# Nanobody designs against a Nitrososphaerota UBA/THIF-type NAD/FAD binding protein

Target, the UBA/THIF-type protein (MOCS3, UBA4, moeB), possibly a single domain: MCGRNRGKRTFSVTPTYHVALNVDDITSIAKDRGFIVENLGDLGISMRTNDISVSFMKSGSAVLVGPKDEQEATSLYKDLLGVKSIITEHKNI

Starting nanobody, numbered sequentially along the chain: QVQLVESGGGLVQAGGSLRLSCAASGFTNPPVIMAWYRQAPGKEREWVAAIFLFNDEIKYADSVKGRFTISRDNAKNTVYLQMNSLKPEDTAVYYCYVYAFDSYWGQGTQVTVSA

Folding the sequences together gives this model.
């Protein structure tokens, strides 16, 4: 378990198909949930609170730091995308 | 305390090469993204090259593809930017960027490409 003393657990979530990100929609949802948002241009978008950090790539893949387990990471992923249901894969590279 | 130490900038003639280095230290959370940005006078800061450390995916801005190569040394937490076939349009302050729960920016290193 990486980072338990000072770091946090890291999760990767990948949709099973390419998802065109709407940066404005994700930003609005993230800010409503208390995230500080940083637009990374063509790389994607990152956002954080004191406890949680999320980085979306333009493809819809994301890395989440701070959720307690995979279920929480997936739930947060869906919430930030503004979808109730999406088929995802939790693959390593 | 997080530190980003950039080096390798300088003056070079068009067609020349430079190698930038950014040594990163002091992280409590593992880095997720390491990247280079640049800012020319009178322009907005723009992304140049990045590595997503989770899957080692590498991306380049169209203006530098085929000329610049980003790489890293995991043992030293160091990211490099090899810049070949430099053009006057590449003249800018180059910034190291690391995302590791928070965003961290280096102080920048000047690259000047003369005609």
């Amino acid at each position: 378990m990486c980072g338990r003393n000072r770091g946090k657990r890291t999760f990767s979530v990948t949709p099973t198909y390419h998802v065109a990100l709407n940066v404005d929609d994700i930003t609005s949802i993230a800010k409503d949930r208390g995230f500080i948002v940083e637009n990374l241009g063509d790389l994607g978008i990152s956002m954080r609170t004191n406890d949680i950090s999320v980085s979306f790539m333009k493809s819809g893949s994301a890395v989440l730091v701070g959720p307690k387990d995979e279920q929480e990471a997936t739930s947060l992923y869906k919430d930030l995308l503004g979808v109730k249901s999406i088929i995802t894969e939790h693959k390593n590279i | 305390q997080v530190q980003l130490v950039e080096s390798g900038g300088g003056l070079v003639q068009a067609g020349g090469s430079l190698r930038l280095s950014c040594a990163a230290s002091g992280f409590t959370n593992p880095p997720v993204i390491m990247a280079w940005y640049r800012q020319a006078p009178g322009k907005e800061r723009e992304w140049v090259a990045a590595i997503f450390l989770f899957n080692d995916e590498i991306k380049y801005a169209d203006s530098v593809k085929g000329r610049f190569t980003i790489s890293r040394d995991n043992a030293k937490n160091t990211v490099y930017l090899q810049m070949n076939s430099l053009k006057p349009e590449d003249t800018a302050v180059y910034y190291c960027y690391v995302y590791a729960f928070d965003s961290y920016w280096g102080q920048g290193t000047q690259v000047t490409v003369s005609a």

All structures and binding outcomes here are computational predictions, and none has been measured.

Variant 1. With Y97W, the starting nanobody is predicted to bind the target less strongly. Tyr97 in CDR3 rests against the target's Leu40, whereas the tryptophan variant has no reliably modelled pose. The larger indole may not fit this spot, so the starting design remains the baseline.

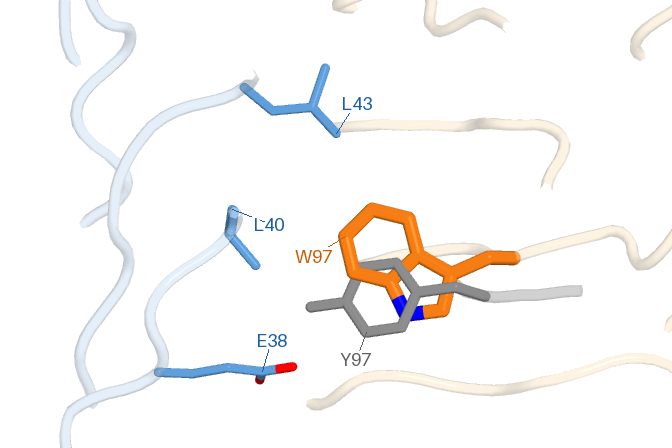
Y97W near target Glu38, Leu40 and Leu43, with the old side chain in gray, the new one in orange and target residues in blue. Throughout, dashed lines are the polar contacts of just the one model drawn; a bond that most other predictions lack is treated as absent in the text.

Variant 2. Per the model, K59L probably impairs recognition of the target. Lys59 in CDR2 has no persistent target contact at this stage, yet with leucine the complex cannot be placed with confidence. The contacts do not explain the loss, and lysine stays.

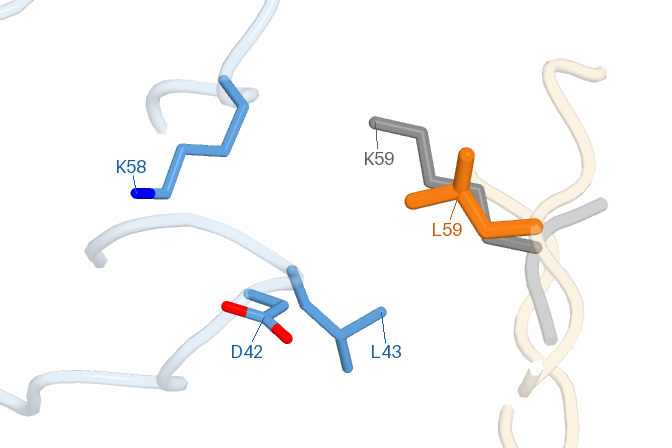
K59L beside target Asp42, Leu43 and Lys58.

Variant 3. F54H probably makes little difference to predicted binding. Phe54 in CDR2 lies against the target's Ser12, Val63 and Ile93. Histidine keeps Ser12 and Ile93 but gives up Val63, and the binder's Thr28 loses touch with target Arg6. The site seems to tolerate a smaller, more polar ring, but the mutation is not adopted.

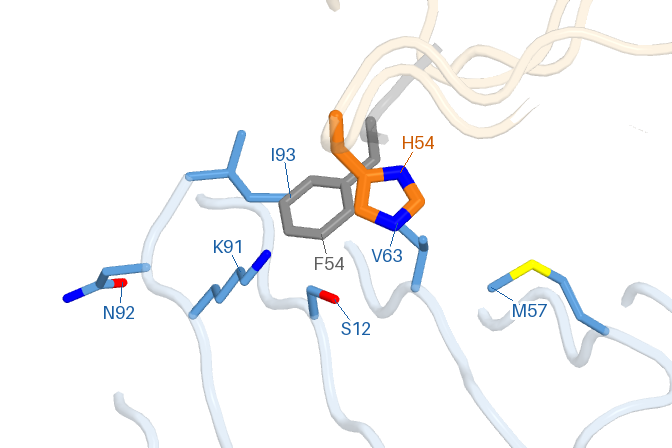
F54H with nearby target residues, including Ser12, Val63 and Ile93.

Variant 4. If the baseline is given F101L, it is expected to bind less strongly. Phe101 in CDR3 nestles among the target's Lys8, Val65 and the stretch from Asn50 to Ser53. Leucine yields no dependable pose, which suggests that hydrophobicity is not enough without the broad, flat ring. Phenylalanine is retained.

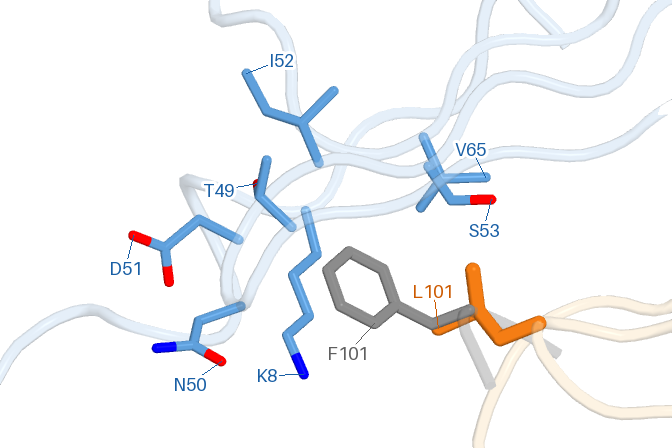
F101L among target Lys8, Thr49 to Ser53, and Val65.

Variant 5. The model suggests that N29F/P30D enhances recognition. In CDR1, Asn29 touches target Gly7 and hydrogen-bonds to the backbone of Lys8, while Pro30 makes no lasting contact. Phe29 instead lies against the target's Asn5, Arg6, Lys8 and Val65, and the backbone of Asp30 hydrogen-bonds to Asn5. The binder's Trp105 also gains a hydrogen bond to target Glu38. A firmer hold on the target's N-terminal loop may explain the gain, though neither mutation can be credited alone. Both enter the baseline.

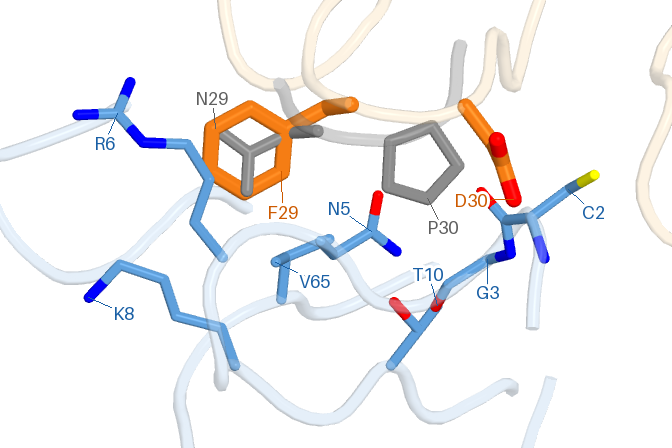
N29F/P30D beside target residues including Asn5, Arg6, Lys8 and Val65.

Variant 6. F29L/Y97D is predicted to impair binding severely. It removes both the binder ring that meets the target's N-terminal loop and the one that covers target Leu40, and no trustworthy pose remains. A carboxylate is a poor partner for leucine, but either mutation could be responsible. Neither is kept.

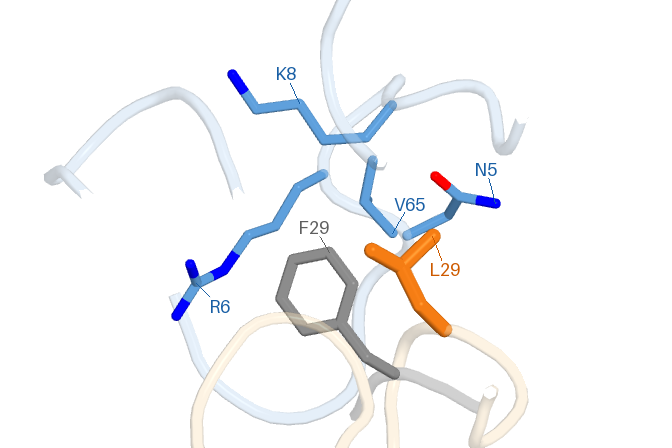
The F29L mutation with target Asn5, Arg6, Lys8 and Val65.

Variant 7. Edited by F52I, the nanobody is predicted to bind more strongly. Phe52 in CDR2 touches the target's Leu43 and Met57. Isoleucine keeps only Met57, but the binder's Ile33 now reaches that methionine too. The compact, branched side chain may let the hydrophobic groups settle together around Met57. Ile52 joins the baseline.

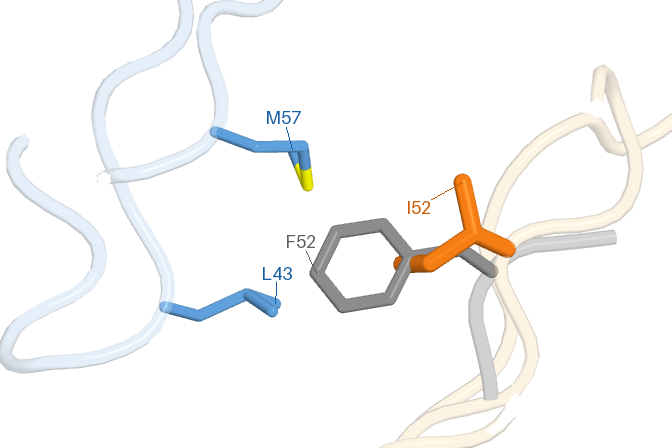
F52I next to target Leu43 and Met57.

Variant 8. Per the model, Y99R probably enhances recognition. In the baseline, Tyr99 of CDR3 lies on the target's Ser46 and Ser55 and hydrogen-bonds to Ser53 and the Val54 backbone. Arginine still rests on Ser46 and hydrogen-bonds to Ser53, Ser55 and the Met47 backbone, while the binder's Phe29 loses target Val65. A flexible side chain rich in hydrogen-bond donors plausibly suits these serine-lined strands. Arg99 is carried forward.

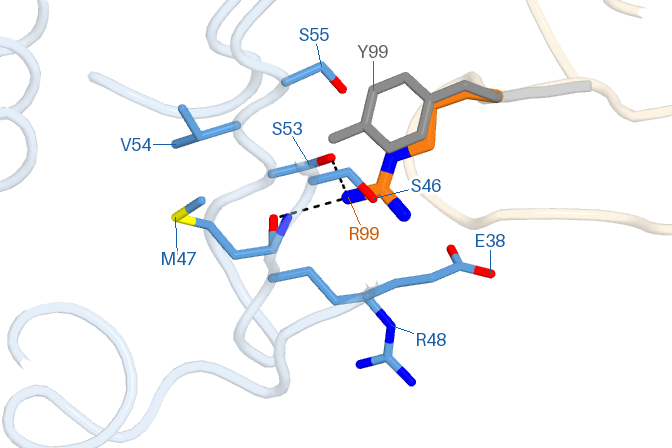
Y99R over target residues including Ser46, Met47, Ser53, Val54 and Ser55.

Variant 9. F27H/S103Y probably weakens binding in the model. Position 27 in CDR1 makes no sustained target contact with either side chain. In CDR3, Ser103 hydrogen-bonds to target Glu38, whereas tyrosine only leans on it. Losing that polar partnership may be the cost, although an indirect effect of His27 cannot be excluded. The baseline stands.

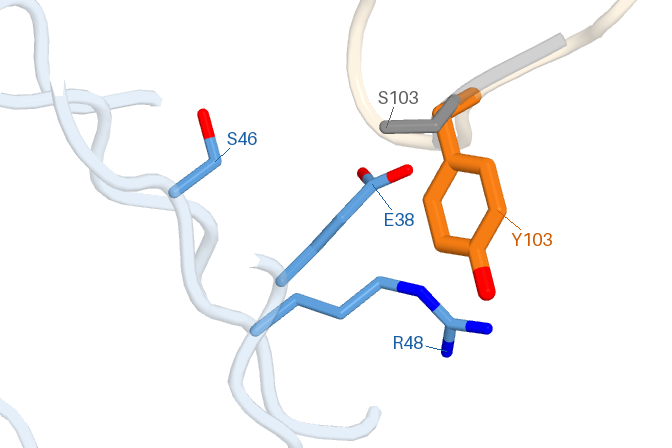
The S103Y mutation near target Glu38, Ser46 and Arg48.

Variant 10. With F101H/D102E, the nanobody is expected to bind less strongly. The binder's Glu102 preserves the salt bridge that Asp102 makes with target Arg48, and also packs against it. His101 touches the target's Asn50 and Asp51 and hydrogen-bonds to the backbone of Thr49 and Asn50, but loses phenylalanine's contacts with Lys8, Arg48, Ile52, Ser53 and Val65. That lost packing is the likelier cause, though the mutations are not separated here. Both are dropped.

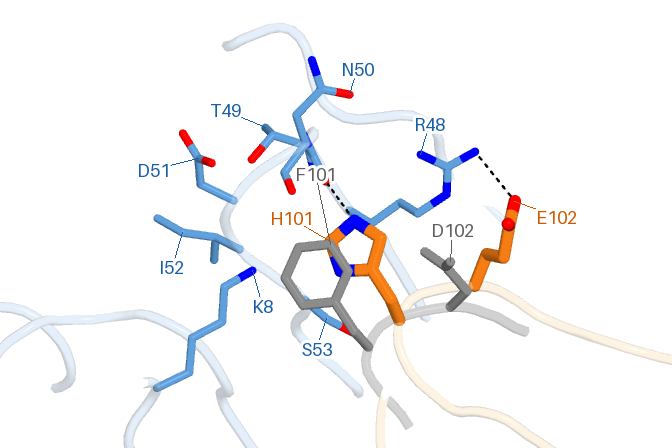
F101H/D102E with target Lys8 and Arg48 to Ser53.

Variant 11. According to the model, F101S greatly impairs recognition. Serine only grazes the target's Arg48 and Ser53, vacating most of the space that the ring fills, and the binder's Arg99 no longer packs against target Ser46. Together with the leucine and histidine results, this points to a need for a large, nonpolar aromatic group. Phe101 stays.

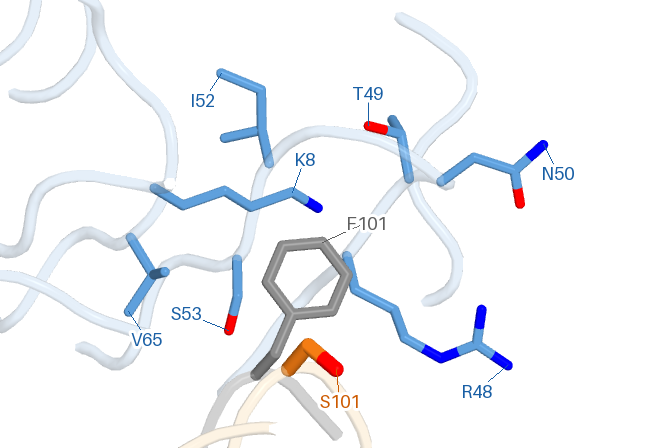
F101S among target residues including Lys8, Arg48, Ile52, Ser53 and Val65.

Variant 12. A100P/S103M is predicted to make binding much weaker. The binder's Ala100 only brushes target Ser53, and its Ser103 hydrogen-bonds to target Glu38. The variant has no convincing pose. Proline could distort CDR3 right beside Phe101, and methionine lacks serine's hydroxyl, but their shares of the damage are unknown. The pair is discarded.

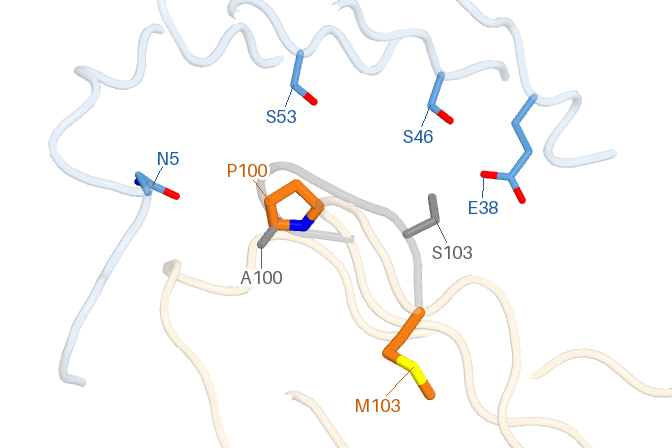
A100P/S103M laid onto the earlier design's pose, with target Asn5, Glu38, Ser46 and Ser53.

Variant 13. If the baseline carries I52Y/F54Y, it should bind about as strongly, by prediction. Tyr52 keeps isoleucine's contact with target Met57. Phe54 by now touches the target's Thr10, Ser12 and Val63, and tyrosine trades Ser12 for Ile93. In CDR1, Thr28 gains contacts with target Asn5 and Arg6, and Phe29 regains Val65, while the binder's Ala50 loses target Leu43. Gains and losses may cancel, and the baseline is unchanged.

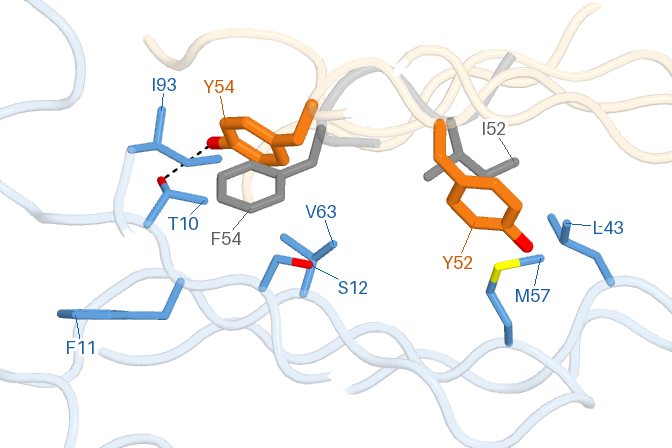
I52Y/F54Y with target residues including Thr10, Ser12, Met57, Val63 and Ile93.

Variant 14. Per the model, F54L/D56S probably enhances recognition. Leu54 sits against the target's Phe11 and Ser12, giving up phenylalanine's contacts with Thr10 and Val63. Position 56 in CDR2 has no stable target contact before or after. Farther away, the binder's Asp30 adds packing and a further hydrogen bond with target Asn5. Leucine may fit this strand better, but removing the charge at 56 could also contribute. Both mutations pass into the baseline.

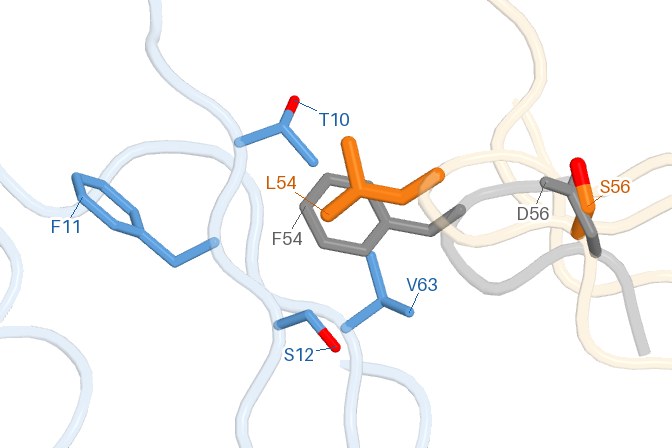
F54L/D56S near target Thr10, Phe11, Ser12 and Val63.

Variant 15. D30P/I52F, which restores two starting residues, probably impairs predicted binding. Proline forfeits the salt bridge that Asp30 now makes with target Arg4, along with its hydrogen bonds to Asn5. Phe52 regains target Leu43, but the binder's Ile33 loses Met57, reversing the shift seen in variant 7. Among other rearrangements, the binder's Phe29 loses target Lys8 and Leu54 moves from target Ser12 to Val63. Both reversions plausibly contribute, and neither is kept.

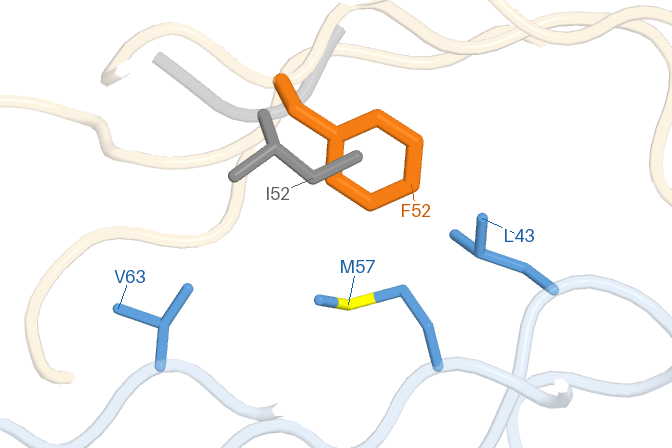
The I52F mutation with target Leu43, Met57 and Val63.

Variant 16. With R99G, the nanobody is predicted to bind far less strongly. Glycine has no side chain to replace arginine's hydrogen bonds with the target's Ser46, Ser53, Ser55 and Met47 backbone. The binder's Phe101 also loses target Arg48, and Asp30 loosens its hold on target Asn5. A new hydrogen bond from binder Ser103 to target Arg48 evidently does not compensate, so Arg99 stays.

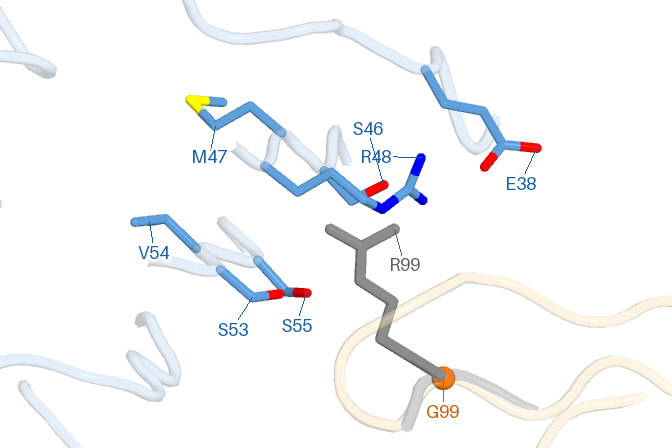
R99G over target residues including Ser46, Met47, Arg48, Ser53 and Ser55.

The best design is variant 14, which carries N29F/P30D/F52I/F54L/D56S/Y99R. It has a confidently modelled interface and is predicted to bind far more strongly than the starting nanobody.

Final sequence: QVQLVESGGGLVQAGGSLRLSCAASGFTFDPVIMAWYRQAPGKEREWVAAIILLNSEIKYADSVKGRFTISRDNAKNTVYLQMNSLKPEDTAVYYCYVRAFDSYWGQGTQVTVSA

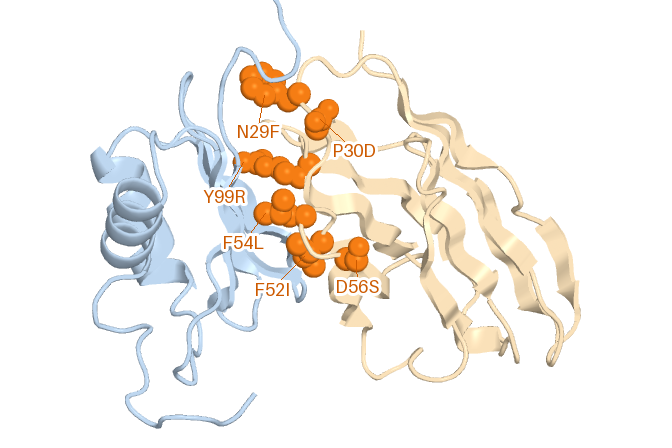
The whole final complex, with the target in pale blue, the binder in pale orange and side chains that differ from the start as orange spheres.

Against this target, the predictions favor a CDR3 with phenylalanine at 101, seated among the target's Lys8, Arg48, Asn50 to Ser53 and Val65, and arginine at 99 to hydrogen-bond with the serine-rich strands. Around these, the best design has Tyr97 against target Leu40, an acidic residue at 102 paired with target Arg48, and Ser103 and Trp105 hydrogen-bonded to target Glu38.

In CDR1, the predictions favor Phe29 and Asp30 together, combining ring packing with polar contacts along the target's basic N-terminal loop. In CDR2, they favor isoleucine at 52 against target Met57, and Leu54 near target Phe11 and Ser12, tested only alongside Ser56. Position 54 appears the most forgiving. The framework contributes too, with Tyr37 on target Leu40 and Trp47 on target Asp42 and Leu43.

The changes to avoid, by prediction, are smaller or more polar residues at 101, loss of the side chain at 99, tryptophan at 97, and leucine at 59, whose lysine touches target Met57 in the final complex. Aspartate at 97, leucine at 29, proline at 30 or 100, and bulky residues at 103 are also suspect, although each of these substitutions was tested only as part of a pair.